# Designing a helical minibinder against a DUF1257 domain-containing protein

The site on this DUF1257 domain-containing protein posed a mixed chemical problem. Its helices and loops presented aliphatic and aromatic side chains alongside acidic ones, so a binder had to cover nonpolar surface without stranding charged groups away from water.

Target sequence: MSHLTHIKTTIKNSVVLDQVLQAMISDELDGILTGAYLEYNNAIQDPFGNSKIAEFVIRRKQNFQGGYDFGFKVTETGEYEFLTRDGSKYDAKEFMQKLLPWYARENTLYSLQSQGFDIESQIEENGQVKIIAGKWA

Starting binder, 81 residues: DLEEDRLRAKFFVDFNARLLARAIVRFVNGEIDREEAERRAQRILDKMKQNIDGIPDEEVRRRAIARRERIARQVLAIISQ

Structure prediction before any mutation:
């Protein structure tokens, strides 16, 4: 039926996913999605015009020089599956190799904060940022 | 609820602060010039405010905005040097 490839992920935190995707689009986290834009709760189509509604759709330059769209659709278990078109395997692999480490780092920090740990980023004069995990007093 | 508002607010500030730090590192390393660093910093600070403005609780928003203003002063001072 559909020629969308569905790739399982362990992504569950939509707040973290949203912010990481936006930062990748704005070239603040790797420039792989520069020039794309993010849509919410919108259709992603296969090459035969069949569509699915995904919570996140990344439109990758929908003019004649753009790449294929990517999607993230939540499943029954609360995990997101990654949706991509068949002809984008190389682009999809490269994208996920960039996304997953950023998501994992930020999701870990989010989880520590929800457990009462207070983690702050500090901006130092030499431009380096150190994250120091601490227990909430 | 209030606990969720506090968690989201803290994440919106902290995540975007990490993006600001990355931009400063790029500037210091010569990967981007001062004008580009300022443009990126302003864009990130604007997005941080937009995220905070979406939080329902007024007191949570007010505290997060105060944190944002402190971060903005630090970042822009570094870039302007």
């Amino acid at each position: 039926m559909s020629h969308l490839t569905h790739i399982k992920t362990t992504i569950k935190n939509s707040v973290v996913l949203d912010q990481v995707l936006q930062a990748m689009i704005s070239d603040e986290l790797d420039g792989i999605l520069t020039g794309a834009y993010l849509e919410y709760n919108n259709a992603i189509q296969d090459p035969f015009g069949n569509s699915k509604i995904a919570e996140f759709v990344i439109r990758r330059k929908q003019n004649f020089q753009g790449g294929y769209d990517f999607g993230f659709k939540v499943t029954e278990t609360g995990e997101y599956e990654f949706l991509t078109r068949d002809g984008s395997k190389y682009d999809a692999k490269e994208f996920m190799q960039k996304l997953l480490p950023w998501y994992a780092r930020e999701n870990t920090l989010y989880s520590l904060q929800s457990q009462g740990f207070d983690i702050e980023s500090q901006i130092e004069e030499n431009g380096q940022v150190k994250i120091i995990a601490g227990k909430w007093a | 609820d209030l606990e969720e508002d506090r968690l989201r607010a803290k994440f919106f500030v902290d995540f975007n602060a990490r993006l600001l730090a990355r931009a400063i590192v790029r500037f210091v390393n010569g990967e981007i010039d001062r004008e580009e660093a300022e443009r990126r910093a302003q864009r990130i600070l604007d997005k941080m405010k937009q995220n905070i403005d979406g939080i329902p609780d007024e007191e949570v928003r007010r505290r997060a905005i105060a944190r944002r203003e402190r971060i903005a002063r630090q970042v822009l001072a570094i870039i302007s040097q």

All structures and binding outcomes here were computed, and only experiments could confirm them. Each variant was made from the best design so far, called the parent.

## R26D and I44Y

Following R26D and I44Y, the complex showed greatly impaired predicted binding. In the parent, binder Arg26 grazed target Asp27 and Glu28, and binder Ile44 rested against that glutamate. The variant could not be placed reliably, so charge repulsion and crowding remained only possible explanations.

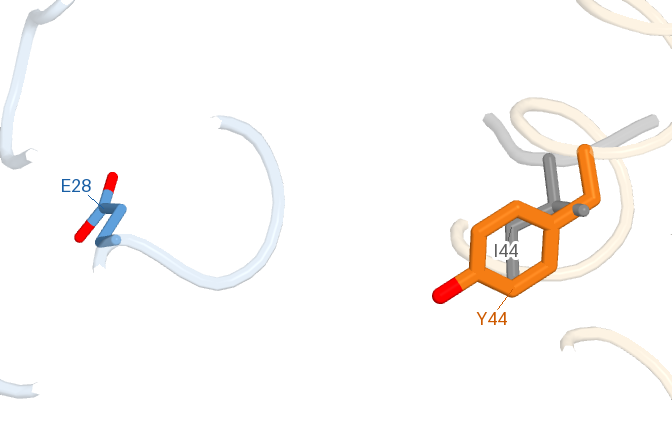
I44Y is shown beside target Glu28, with the old side chain gray, the new one orange and target residues blue. Each close-up shows one of several predicted models, with close polar atoms joined by dashes; only those that persist from model to model count as bonds in the text.

## R22H and K47H

The predicted outcome for R22H and K47H, compared with the parent, was a loss. Binder Arg22 had hydrogen-bonded to the backbone of target Glu28 and lain against target Leu29 and Trp102. The histidine, probably too short for that role, only brushed target Asp27. Binder position 47 made little contact either way.

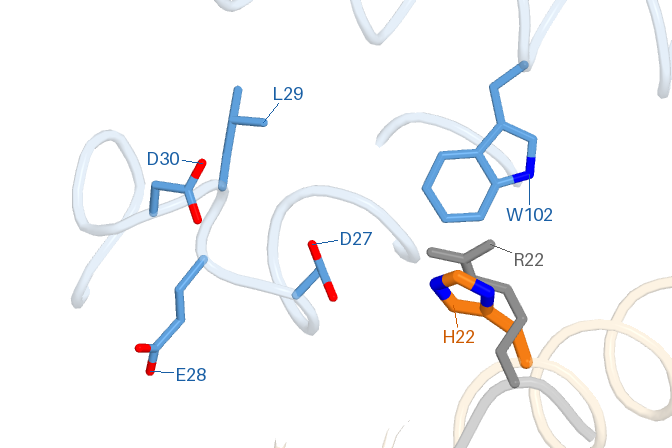
R22H is shown with target Asp27, Glu28, Leu29 and Trp102.

## K47R and N51Y

The K47R and N51Y variant was predicted to bind better and became the parent. Binder Lys47 had only skimmed the target, whereas arginine formed a salt bridge with target Glu28. Binder Tyr51 gave up the asparagine's hydrogen bond to target Gln19 and found no lasting partner. The new charge pair plausibly helped, although the whole binder also shifted.

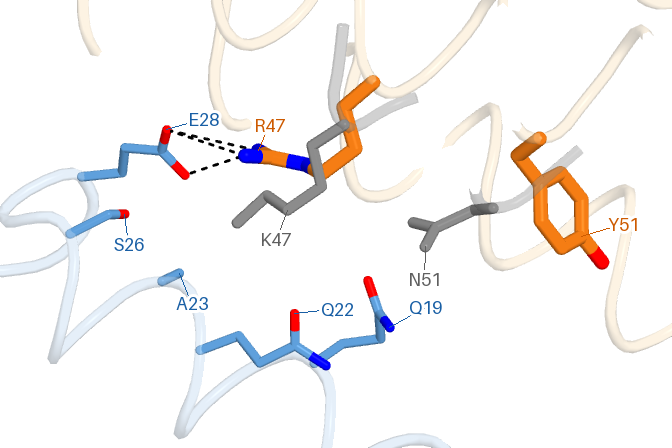
K47R and N51Y are shown with target Gln19, Gln22, Ala23 and Glu28.

## I44V and R67Y

I44V with R67Y weakened predicted binding. The shorter valine lost touch with target Glu28. On binder helix 3, Tyr67 kept the arginine's contact with target Trp136, added target Lys135 and hydrogen-bonded to the backbone of target Gly134. These additions apparently did not offset the losses.

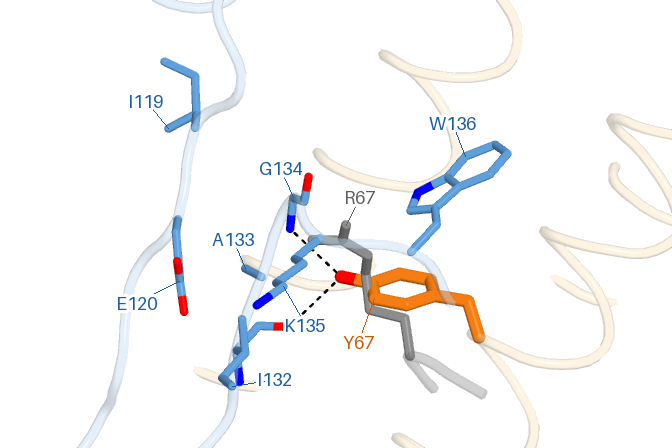
R67Y is shown with target Gly134, Lys135 and Trp136.

## F11W and F15Y

Given F11W and F15Y, binding was expected to be sharply diminished. On binder helix 1, Trp11 gained hydrogen bonds to target Glu106 and Gln113, but binder Tyr15 lost the phenylalanine's packing against target Val20 and Ala23. A hydroxyl may have suited that nonpolar patch poorly.

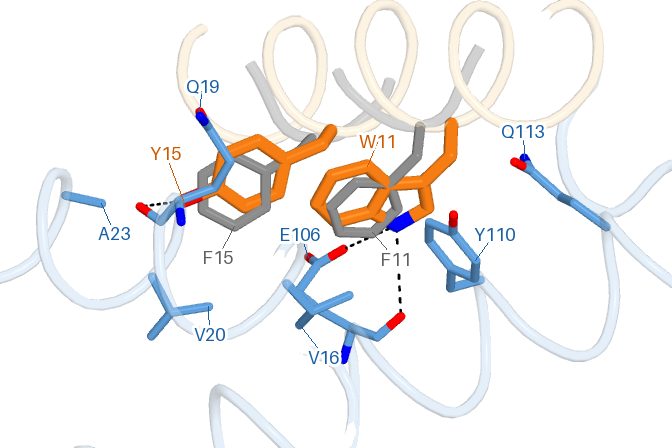
F11W and F15Y are shown with target Val20, Ala23, Glu106 and Gln113.

## F15Y and R67W

Following F15Y and R67W, modelled binding was severely impaired. Binder Phe15 had nestled among target Gln19, Val20, Ala23 and Glu106, while binder Arg67 lay against target Trp136. No dependable arrangement emerged for the variant. A second large loss cast suspicion on F15Y without isolating it.

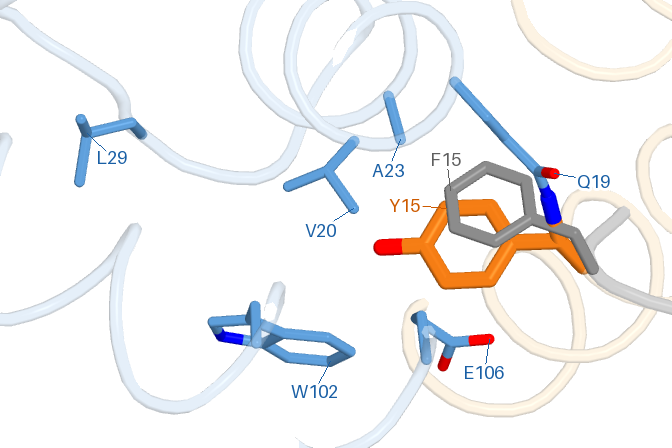
F15Y is shown with target Gln19, Val20, Ala23 and Glu106.

## L7F and I44V

Against the parent, the computed outcome for L7F and I44V was a large loss. Binder Phe7 retained the leucine's neighbors, target Tyr110, Gln113 and Ser114, and the valine this time still reached target Glu28. However, binder Phe11 lost packing against target Gln19 and Glu106, suggesting that the added bulk had unsettled helix 1.

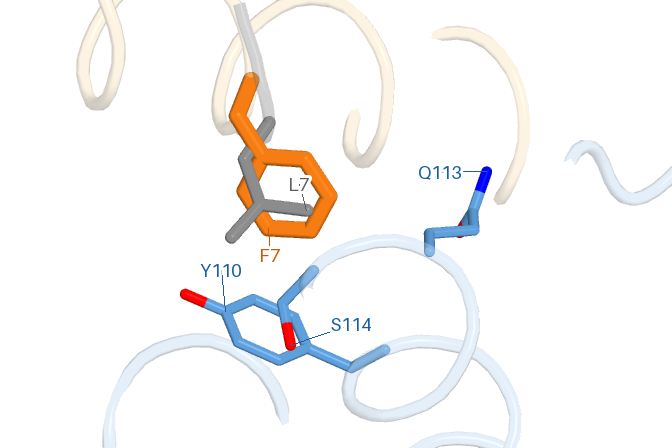
L7F is shown with target Tyr110, Gln113 and Ser114.

## R6K and R63E

R6K with R63E improved predicted binding, and both changes were carried forward. Binder position 6 had no persistent target contact before or after. Binder Glu63 lost the arginine's hydrogen bond to the backbone of target Trp136 but lay against both that residue and target Ala137. Binder Asp14 and Ile71 also gained packing, so a better fit along the target's C-terminal stretch may have contributed.

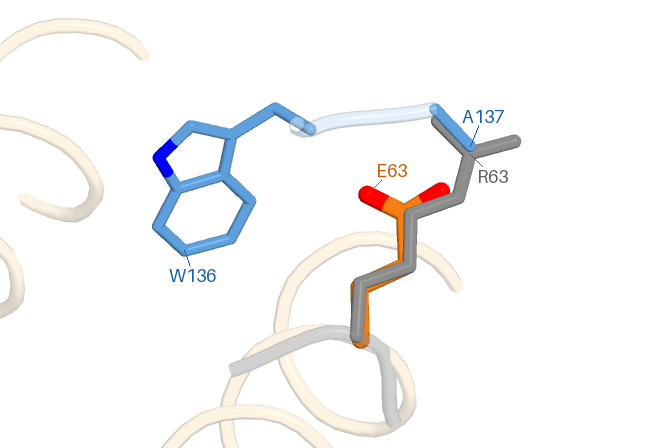
R63E is shown with target Trp136 and Ala137.

## L7M and R40L

The L7M and R40L variant was predicted to bind worse. Methionine kept the contacts of binder Leu7, while binder Leu40 lost the arginine's glancing contact with target Asp27 and Glu28. Salt bridges from binder Arg22 and Arg43 also disappeared, suggesting a looser hold on this acidic loop.

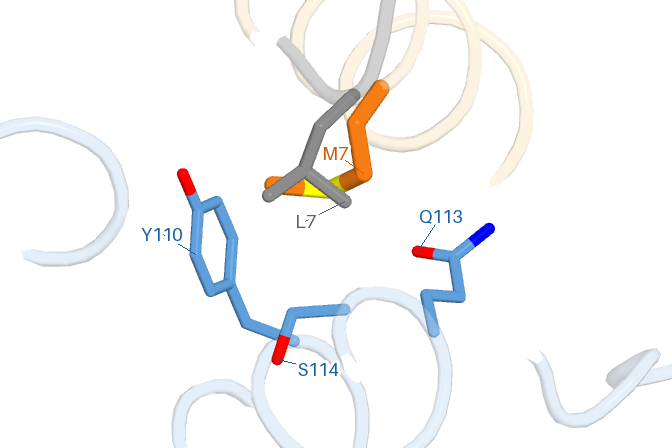
L7M is shown with target Tyr110, Gln113 and Ser114.

## A64V and R70D

A64V with R70D greatly weakened computed binding. Binder Val64 still touched target Trp136, but neighboring binder Glu63 lost its packing there. Binder Asp70 forfeited the arginine's hydrogen bond to the backbone of target Ala133, which a carboxylate cannot donate. Either crowding or that missing bond could have mattered.

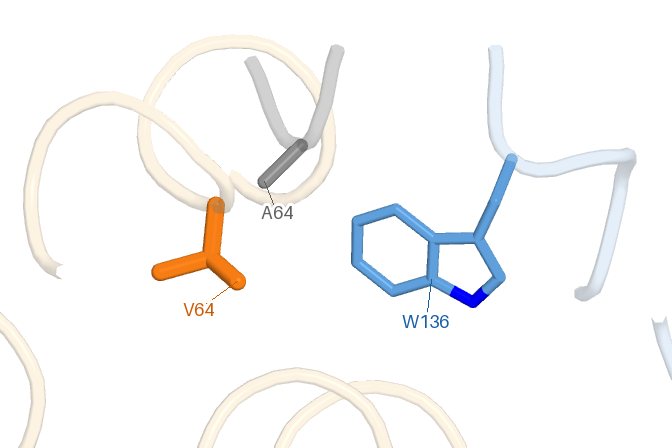
A64V is shown beside target Trp136.

## V13F and R43N

Given V13F and R43N, much diminished binding was expected. Neutral Asn43 on the binder could not keep the arginine's salt bridge with target Glu28. Binder Phe13 met target Trp136 as valine had, but binder Asp14 lost its hydrogen bond and packing there, perhaps displaced by the larger ring.

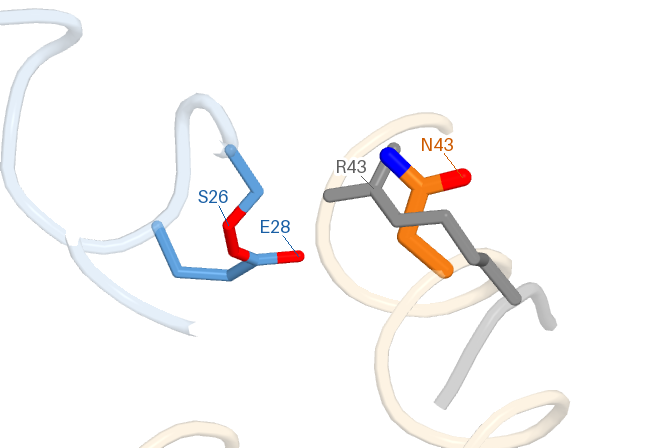
R43N is shown with target Ser26 and Glu28.

## L7Q and R26K

Following L7Q and R26K, predicted binding was essentially unchanged, and the parent was kept. Like leucine, binder Gln7 lay against target Tyr110 and Ser114, and it added a hydrogen bond to the tyrosine's backbone. Binder Lys26 turned a marginal contact with target Asp30 into a salt bridge. Such polar gains may merely have repaid the cost of shedding water.

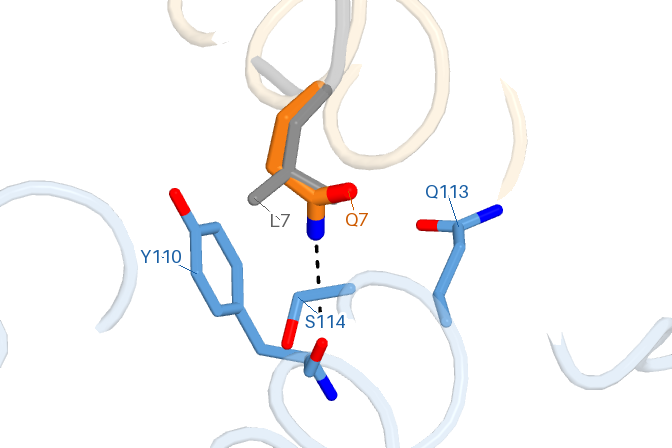
L7Q is shown with target Tyr110, Gln113 and Ser114.

## R70A and I78L

The modelled outcome for R70A and I78L, relative to the parent, was a loss. Trimming binder Arg70 removed its hydrogen bond to the backbone of target Ala133. Binder Leu78 only skimmed target Val129, against which isoleucine had packed. Both changes thus seemed to loosen binder helix 3 from the target.

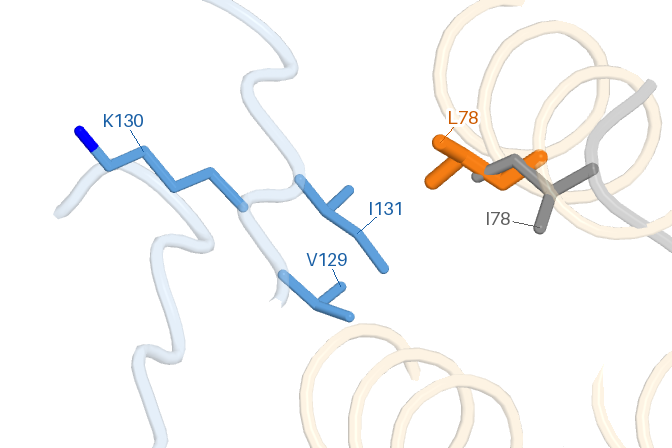
I78L is shown with target Val129, Lys130 and Ile131.

## R8L and R70M

The R8L and R70M variant was predicted to bind about as well as the parent and was not adopted. Binder Leu8 preserved contact with target Val15. Binder Met70 replaced the hydrogen bond to target Ala133 with packing, suggesting that a long nonpolar side chain could also serve there.

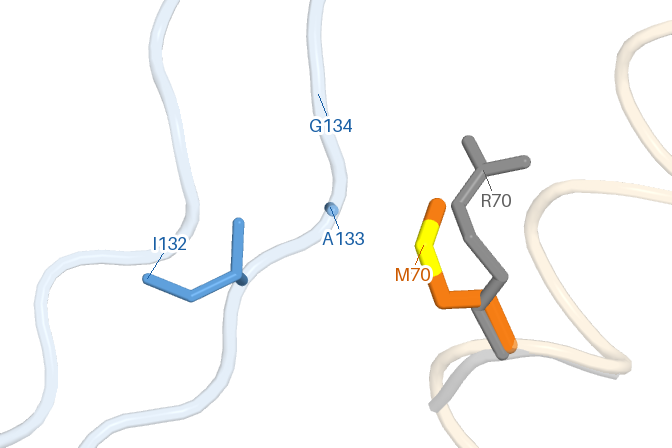
R70M is shown with target Ile132, Ala133 and Gly134.

## I24V and I78L

I24V with I78L improved computed binding, and both changes were kept. Binder Val24 settled against target Val129, whereas isoleucine had touched target Ile123 and Ile131. Binder Leu78 again made only light contact. Since I78L had also appeared in a loss, its partner change probably mattered, but the contacts did not clearly explain the gain.

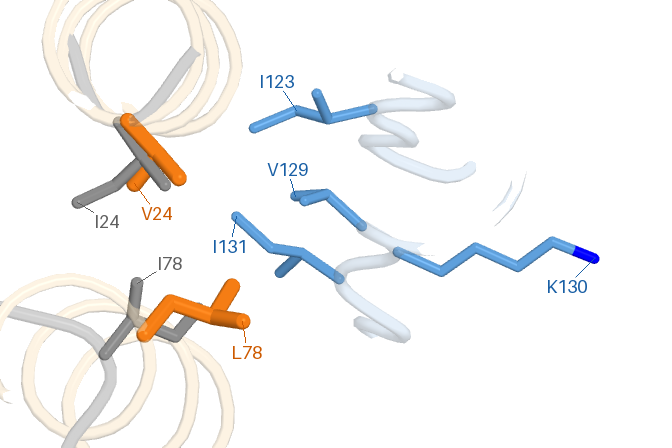
I24V and I78L are shown with target Ile123, Val129, Lys130 and Ile131.

## L19V and A64I

Given L19V and A64I, binding was expected to be far weaker than the parent's. Binder Leu19 had touched target Ala23, Glu28 and Leu29, but the shorter valine reached only Glu28. Binder Ile64 lost the alanine's contact with target Trp136, which also lost packing from binder Val13 and a hydrogen bond from binder Asp14. As with A64V, extra bulk may have disturbed the fit around that tryptophan.

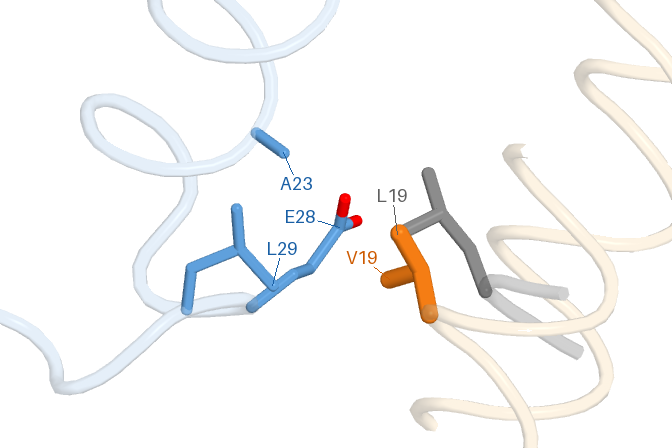
L19V is shown with target Ala23, Glu28 and Leu29.

## R6K, I24V, K47R, N51Y, R63E and I78L together

The best design carried these six changes. It had a confidently modelled interface and was predicted to bind far better than the start.

Final sequence: DLEEDKLRAKFFVDFNARLLARAVVRFVNGEIDREEAERRAQRILDRMKQYIDGIPDEEVRREAIARRERIARQVLALISQ

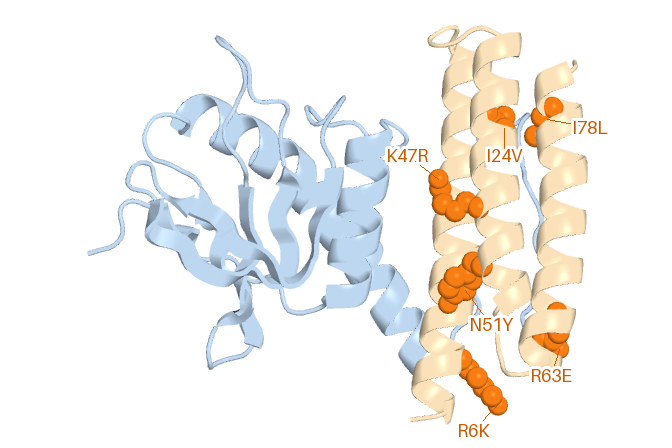
The final complex is shown with the target pale blue, the binder pale orange and changed side chains as orange spheres.

## What this target wanted from a binder

On binder helix 1, the predictions favored a nonpolar stripe of Phe11, Phe15 and Leu19, flanked by Asp14 hydrogen-bonding to target Gln113 and Trp136 and by Arg18 pairing with target Glu106. They favored arginines at binder positions 22, 40, 43 and 47 to meet the target's acidic Asp27, Glu28 and Asp30. Along the target's C-terminal stretch, they favored a binder with Val24, Glu63, a small Ala64 and a long side chain at position 70.

Because changes came in pairs, blame at any single position remained an inference. Still, the predictions argued against tyrosine at binder position 15, extra bulk at 7, 13 or 64, aromatic rings at 67, shorter side chains at 19, 44 or 70, and the removal of positive charge facing the target's acidic loop.